# Substitutions in a minibinder against a mannose-6-phosphate isomerase domain protein

The target was mannose-6-phosphate isomerase type II C-terminal domain-containing protein.

Target sequence: MKIVKKPWGQETWFAFTKYYVGKILFIKKGHRLSRQFHRVKHETIYTLKGKYIMELRNSKKIMKEGSVIVIPPKKIHRMYAKYGDITLVEASTPQVEDVVRLEDDYGRNK

Starting binder sequence: QSLFDDPEERRKILTIAAMIGSAALYLRTGDANLAARYLRRAAKRIGGVTFYYEGPEELPEDVENDEELDATLRQ

Folding the sequences together gives this model.
Amino acid sequence: MKIVKKPWGQETWFAFTKYYVGKILFIKKGHRLSRQFHRVKHETIYTLKGKYIMELRNSKKIMKEGSVIVIPPKKIHRMYAKYGDITLVEASTPQVEDVVRLEDDYGRNK
Amino acid sequence: QSLFDDPEERRKILTIAAMIGSAALYLRTGDANLAARYLRRAAKRIGGVTFYYEGPEELPEDVENDEELDATLRQ
């Protein structure tokens, strides 16, 4: 497994194959990820622990433990750990560098 | 006995497996609707898993006998 530190917490990559990628995301309370989309990467995100706000282009959803959401390519999304630390599982197609950051609290948008 | 006797842990394991299956199905077919229907059906059969879909096209009605999905999974 590979651990990748992030300004908002960390990713643990528990699977990385040419067919799929599996990650555990730990996001600290008060942090939010980039407002972003993927050009071709298809992902699903499962709330393993805690609750958070999934910010979409024109709406927001409260995601709670036991929720799974499908984020297809080109869908703008941002995850915000408003209520506490959260643990998420991401499963995706293998395009791990496919991210377009529109806004980023940590200056990583390009 | 085994850690899989816990219904909550079993639900988590099955859901993660289904998410990986959905990603693989999308990679194989290029069909986001079909991959989402696979995951929706898995979530329903597992129980206690709330399914959300943010694709551009609405999913068809959720039916127990999804013949297109079943035919695809047999390939």
């Amino acid at each position: 497994m590979k651990i990748v530190k992030k300004p908002w917490g960390q990713e643990t990559w528990f699977a990385f194959t040419k067919y799929y990628v599996g990650k555990i995301l730990f996001i600290k309370k008060g942090h939010r990820l980039s407002r972003q989309f993927h050009r071709v990467k298809h992902e699903t995100i499962y709330t393993l622990k805690g609750k958070y706000i999934m910010e979409l282009r024109n709406s927001k959803k409260i995601m709670k433990e036991g929720s799974v959401i499908v984020i297809p390519p080109k869908k703008i999304h941002r995850m915000y750990a408003k209520y506490g630390d959260i643990t998420l599982v991401e499963a995706s197609t293998p395009q791990v560098e496919d991210v377009v950051r529109l806004e980023d609290d940590y200056g990583r948008n390009k | 006995q085994s850690l899989f006797d816990d219904p909550e842990e079993r639900r988590k394991i099955l859901t993660i497996a289904a998410m990986i299956g959905s990603a693989a199905l999308y990679l194989r077919t290029g069909d986001a609707n079909l991959a989402a229907r696979y995951l929706r059906r898995a979530a329903k059969r597992i129980g206690g898993v709330t399914f959300y879909y943010e694709g551009p096209e609405e999913l068809p009605e959720d039916v127990e006998n999804d013949e297109e999905l079943d035919a695809t999974l047999r390939q």

All structures and effects on binding came from computed models of the complex, not from measurements.

## The helical face

The predicted outcome of Glu9Ile for engagement of the target was an improvement over the starting binder. Neither side chain at this first-helix position made steady contact with the target, so the contacts did not explain the gain. The mutant became the working design.

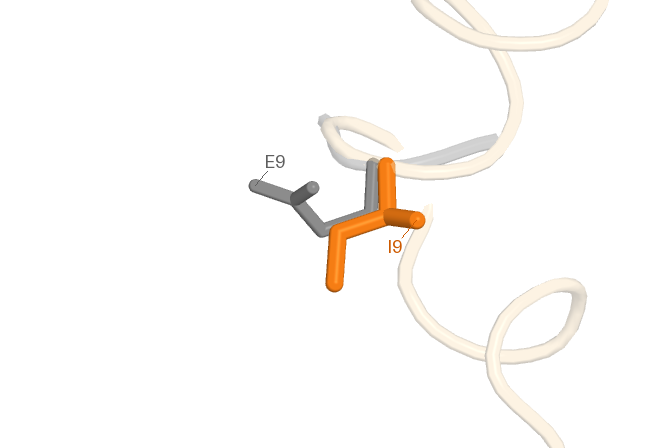
Glu9Ile, with the old side chain gray and the new one orange; target residues, blue in the close-ups, are too distant to appear here. In every panel, a dashed line is a polar contact in that particular model; the discussion ignores those that don't recur across predictions.

The Met19Tyr/Ile20Phe mutant showed greatly reduced predicted binding. In the first helix, Met19 had nestled among target Thr44, Ile45, Tyr46, Val68, Val89, Glu90 and Ala91, while Ile20 met target Tyr20 and Ala91. The mutant could not be placed reliably, perhaps because two rigid rings overfilled a space suited to slimmer side chains.

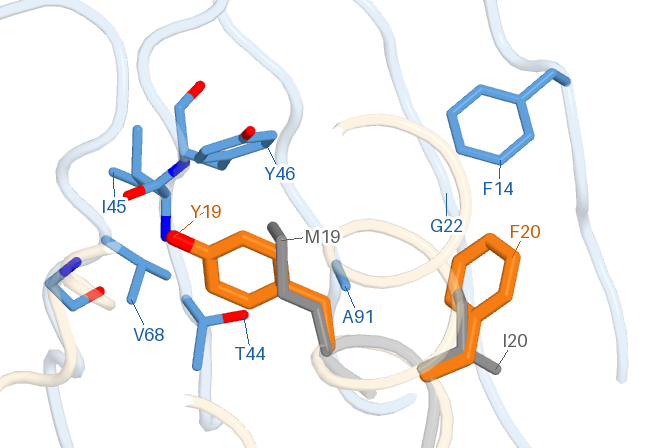
Met19Tyr and Ile20Phe overlaid on the working design's pose, near target residues including Phe14, Thr44, Tyr46, Val68 and Ala91.

In the Leu39Phe mutant, the binder's modelled hold on the target was weaker. Leucine had reached from the second helix to target Thr44 and Val68, whereas phenylalanine met only Val68. Both are hydrophobic, so shape probably made the difference.

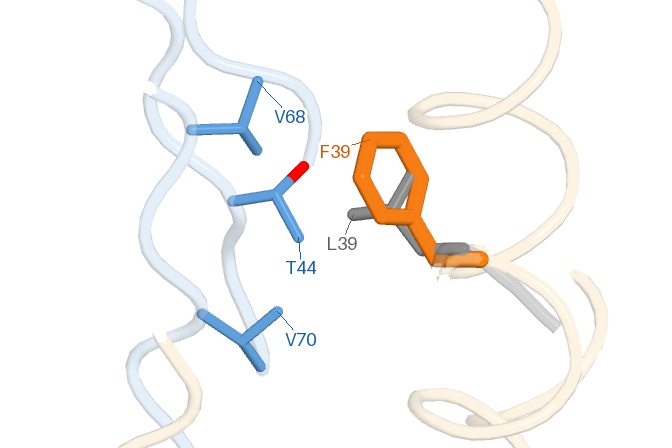
Leu39Phe with target Thr44, Val68 and Val70.

## The paired strand and neighboring helices

Tyr26Leu/Tyr52Phe was flagged for a large predicted loss of affinity. In the first helix, Tyr26 had lain against target His42, Pro73 and Thr93; leucine retained only His42, and binder Ala23 lost target Ser92. On the binder's strand, Phe52 preserved the tyrosine's packing against target Lys61, Met63, Ser67 and Ile69 and its backbone hydrogen bonds to Val68 and Val70. Binder Glu54 gained a salt bridge to target Lys75. The lost contacts pointed toward position 26, although neither substitution was tested alone.

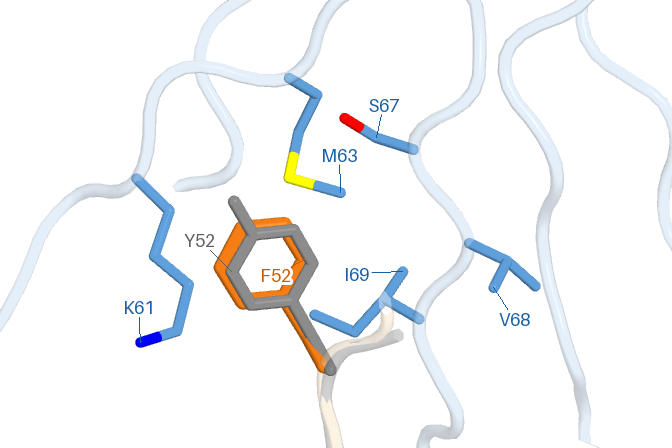
Tyr52Phe with target Lys61, Met63, Ser67, Val68 and Ile69.

The computed outcome of Tyr26Thr/Tyr52Ile was a large loss of engagement. Thr26 kept target His42 and Thr93 but missed Pro73, while Ile52 kept the backbone pairing but missed target Ser67. The smaller side chains presumably covered less surface, and a salt bridge from binder Glu54 to target Lys75 did not compensate.

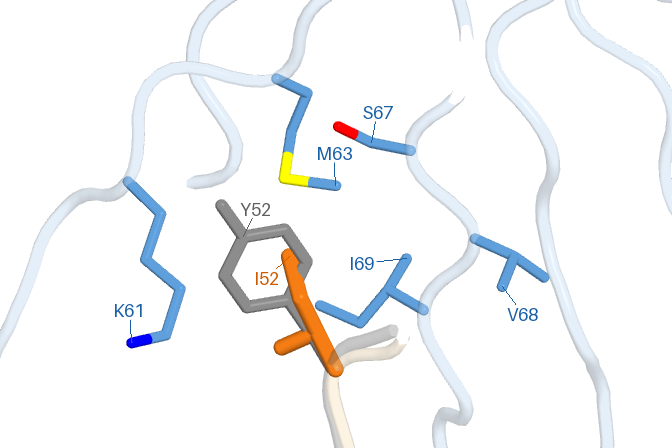
Tyr52Ile with target Lys61, Met63, Ser67, Val68 and Ile69.

The Arg40Leu/Phe51Val mutant showed greatly improved predicted binding. Position 40, in the second helix, had no steady target contact before or after. On the strand, Phe51 had rested on target Val70, whereas valine only grazed Val68 and Val70. Binder Met19 also lost target Glu90, and binder Val49 lost target Val68. These contacts did not explain the gain, which may have reflected better packing within the binder. Both substitutions were carried forward.

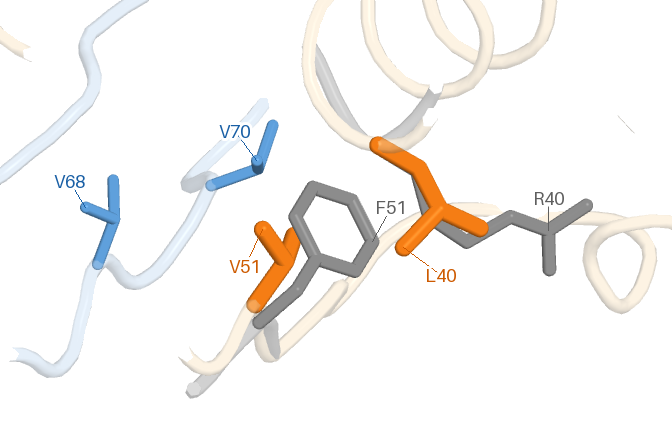
Phe51Val and Arg40Leu with target Val68 and Val70.

In the Tyr26Asn/Tyr52Phe mutant, the predicted hold was far weaker than in the new working design. No dependable binding arrangement emerged, so its contacts could not be read. A small, polar asparagine would plausibly be a poor replacement for the ring spanning target His42, Pro73 and Thr93, though removing the hydroxyl from binder Tyr52 may have contributed.

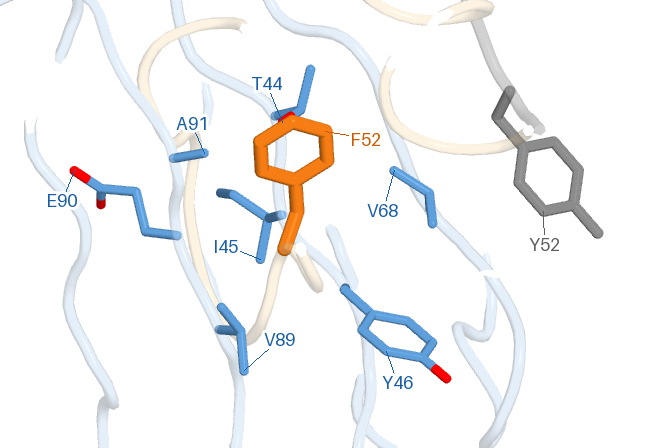
The mutant containing Tyr52Phe overlaid on the working design's pose, with target residues including Thr44, Tyr46, Val68 and Val89.

Thr15Ser/Tyr52Arg was flagged for a large drop in computed affinity. Serine removed a methyl group from a first-helix residue that had touched target Tyr46, and arginine put a positive charge at a position bordering target Lys61. The modelled complex was too uncertain to show which mattered.

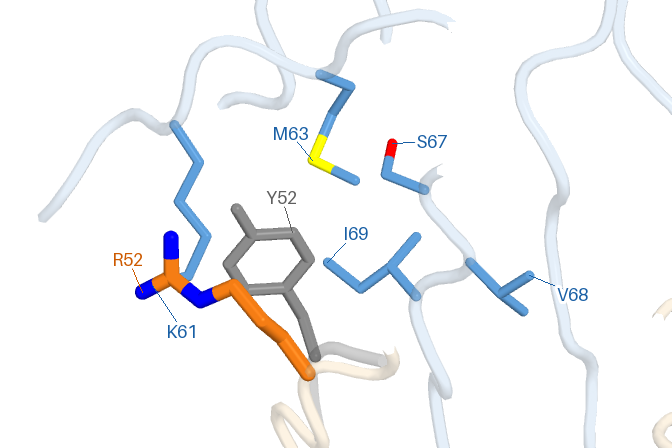
Tyr52Arg overlaid on the working design's pose, with target Lys61, Met63, Ser67, Val68 and Ile69.

The predicted outcome of Lys12Glu was a large loss of engagement. Like lysine, glutamate at this first-helix position lay against target Tyr46 and Leu48. Elsewhere, binder Ile16 lost target Tyr46 and binder Met19 regained target Glu90. A carboxylate may have been poorly suited to the aromatic and aliphatic patch.

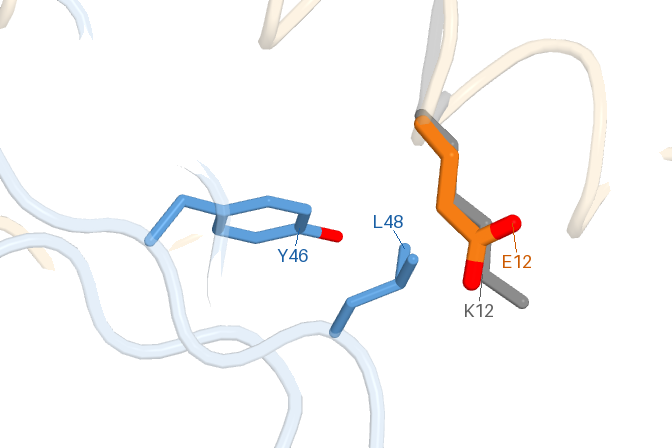
Lys12Glu with target Tyr46 and Leu48.

The Gly48Asn/Tyr52Leu mutant showed sharply reduced binding in the prediction. Gly48, in the loop before the strand, had only brushed target Gly66, while Tyr52 had covered target Lys61, Met63, Ser67 and Ile69. The mutant's position on the target was unresolved. Losing glycine's backbone freedom, the aromatic ring or both could have disturbed the strand pairing.

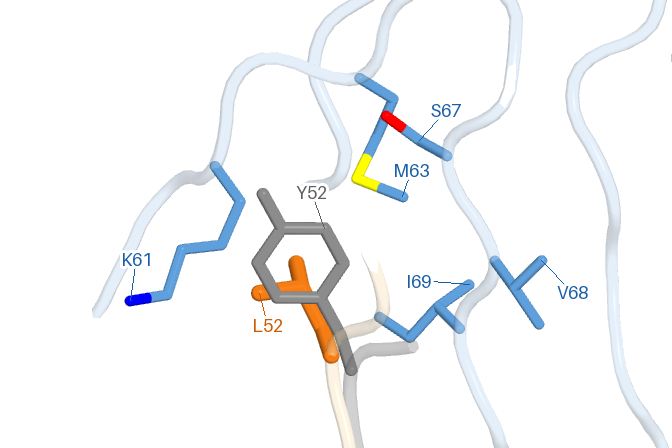
Tyr52Leu with target Lys61, Met63, Ser67, Val68 and Ile69.

## The middle of the first helix

In the Thr15Asp/Ala23Gly mutant, the modelled hold was much weaker. Asp15 added a hydrogen bond to target Tyr46, but binder Lys12 and Ile16 both lost that ring, and Ile16 also lost target Phe14. Gly23 gave up alanine's contact with target Ser92 and merely skimmed His42 and Thr93. Added packing of binder Leu39 and Val51 against target Val68 did not offset this. Aspartate and glycine both favor helices poorly, so either may have unsettled this one.

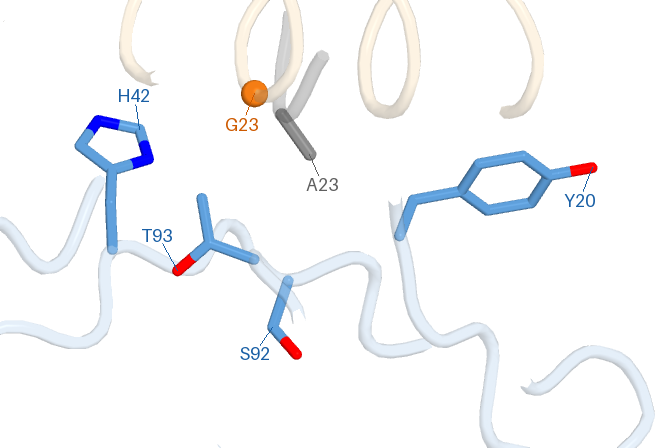
Ala23Gly with target Tyr20, His42, Ser92 and Thr93.

Met19Leu/Ala23Tyr was flagged for a predicted affinity loss. Tyr23 packed broadly and formed hydrogen bonds with the side chains of target His42 and Thr44 and the backbone from His42 to Thr44. Leu19, however, lacked methionine's contacts with target Ile45 and Val89, and binder Lys12, Ile16 and Tyr26 lost target Tyr46, Phe14 and Pro73, respectively. The local gains apparently did not repay a poorer fit along the helix.

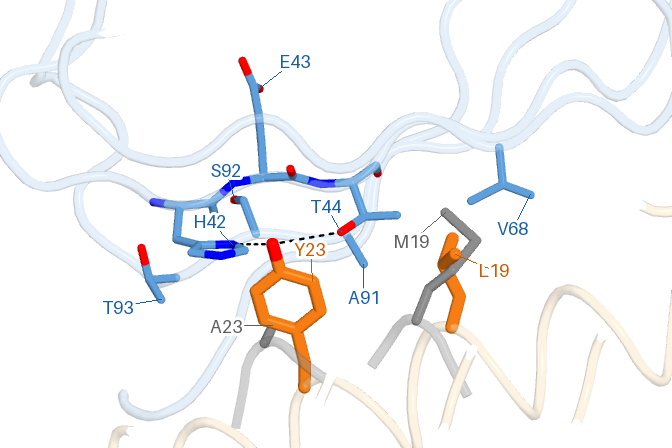
Ala23Tyr and Met19Leu with target residues including His42, Glu43, Thr44, Val68 and Ala91.

## The first helix, the strand and its adjoining loop

The computed outcome of Ile16Val/Glu54Gln was essentially no change in engagement. The shorter Val16 still reached target Phe14, Tyr46 and Val89. In the loop after the strand, Gln54 kept the packing against target Leu56 and Ile69 and the backbone bond to Val70. It lost the salt bridge to target Lys61, which therefore seemed dispensable. Neither substitution was retained.

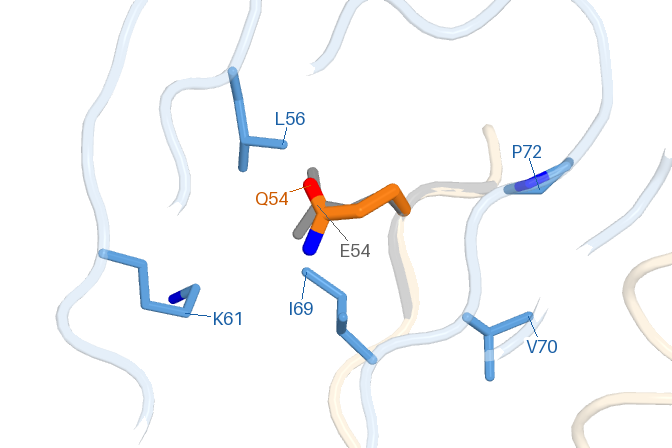
Glu54Gln with target Leu56, Lys61, Ile69, Val70 and Pro72.

The Gly21Ala/Ala23Glu mutant showed improved predicted binding. Where Ala23 had met only target Ser92, glutamate also packed against His42, Glu43 and Ala91, and formed hydrogen bonds with His42 and with both the side chain and backbone of Thr44. Its carboxylate appeared well matched to these donors. Ala21 made no steady target contact but may have stabilized the helix, so the credit could not be assigned. Both entered the working design.

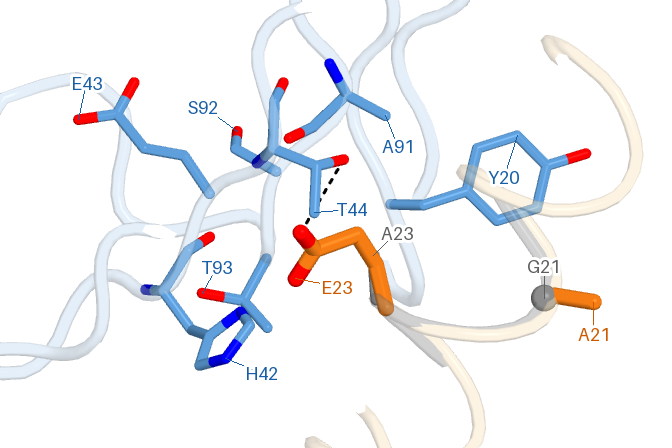
Ala23Glu and Gly21Ala with target residues including His42, Glu43, Thr44, Ala91 and Ser92.

In the Tyr52Arg mutant, the predicted hold was about the same. Arginine kept the backbone pairing and the packing against target Lys61 and Ile69, but lost Met63 and Ser67. Its charge sat near target Lys61, whose salt bridge with binder Glu54 disappeared. This tolerance cast suspicion on Thr15Ser in the earlier pair, although the working design had since changed. Arginine was not adopted.

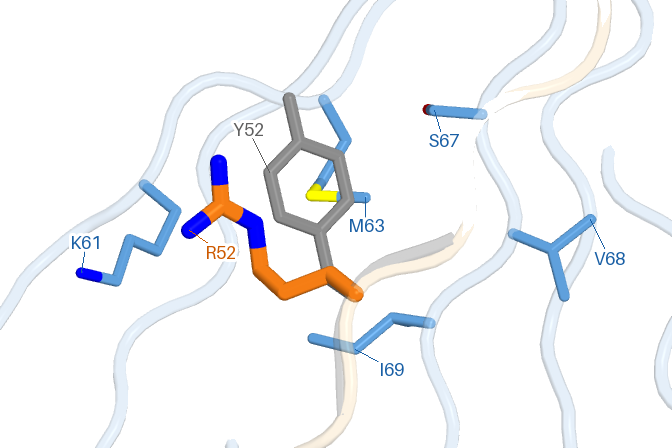
Tyr52Arg with target Lys61, Met63, Ser67, Val68 and Ile69.

Lys12Thr/Glu54Asp was flagged as roughly neutral for predicted affinity. Thr12 kept target Leu48, but both it and binder Ile16 lost target Tyr46. Asp54 gave up the salt bridge and backbone bond, making only glancing contact with target Leu56 and Lys75. New contacts of binder Met19, Leu39 and Thr50 with target Glu90, Val68 and Ser67, respectively, may have compensated. The result suggested that Lys12Glu had suffered more from adding an acid than from removing lysine. The working design stayed unchanged.

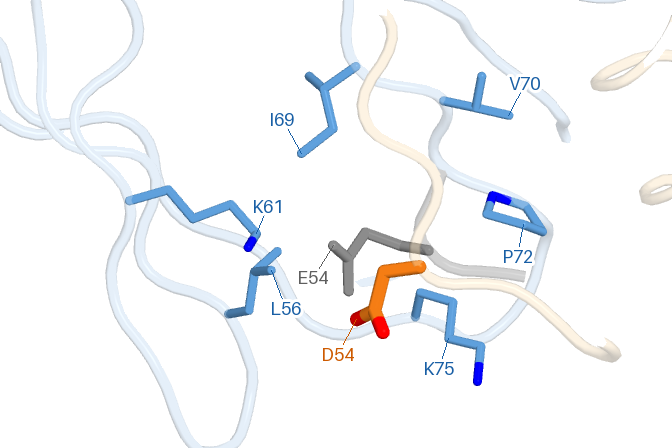
Glu54Asp with target Leu56, Lys61, Ile69, Val70, Pro72 and Lys75.

## The whole interface

The best design combined Glu9Ile, Gly21Ala, Ala23Glu, Arg40Leu and Phe51Val. Its interface was modelled with confidence, and its predicted binding was far better than that of the starting binder.

Final binder sequence: QSLFDDPEIRRKILTIAAMIASEALYLRTGDANLAARYLLRAAKRIGGVTVYYEGPEELPEDVENDEELDATLRQ

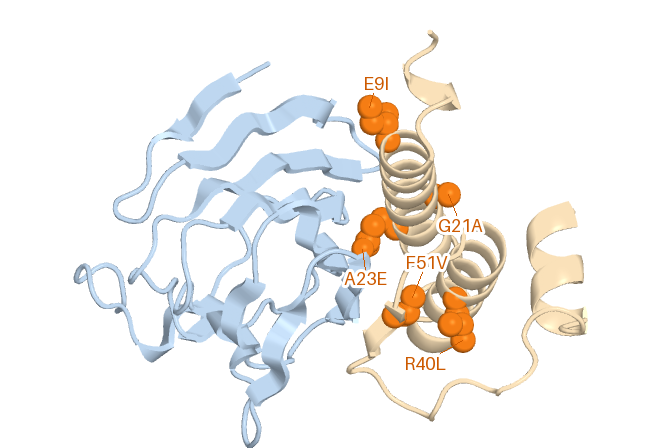
The final complex, with the target pale blue, the binder pale orange and side chains that differ from the start as orange spheres.

The predictions favored an interface carried by the binder's first helix and strand. On the helix, they supported threonine at 15 against target Tyr46, a branched hydrophobic residue at 16, and flexible methionine at 19 reaching target Ile45 and Val89. Further along, they favored glutamate at 23 facing target His42 and Thr44, introduced together with alanine at 21, and tyrosine at 26 extending to target Pro73.

Binder positions 50, 52 and 54 paired through their backbones with target Gly66, Val68 and Val70. Side chains there appeared less constrained, with arginine tolerated at 52 in the best design and glutamine or aspartate at 54 in double mutants. The predictions also favored aliphatic residues at binder position 9 and, jointly, 40 and 51, despite little or no target contact.

In the binder, they argued against glutamate at 12 and phenylalanine at 39. On the less specific evidence of double mutants, they also disfavored aromatic rings at 19 and 20, smaller side chains at 26, serine or aspartate at 15, glycine at 23, leucine at 19 with tyrosine at 23, and asparagine at 48 with leucine at 52.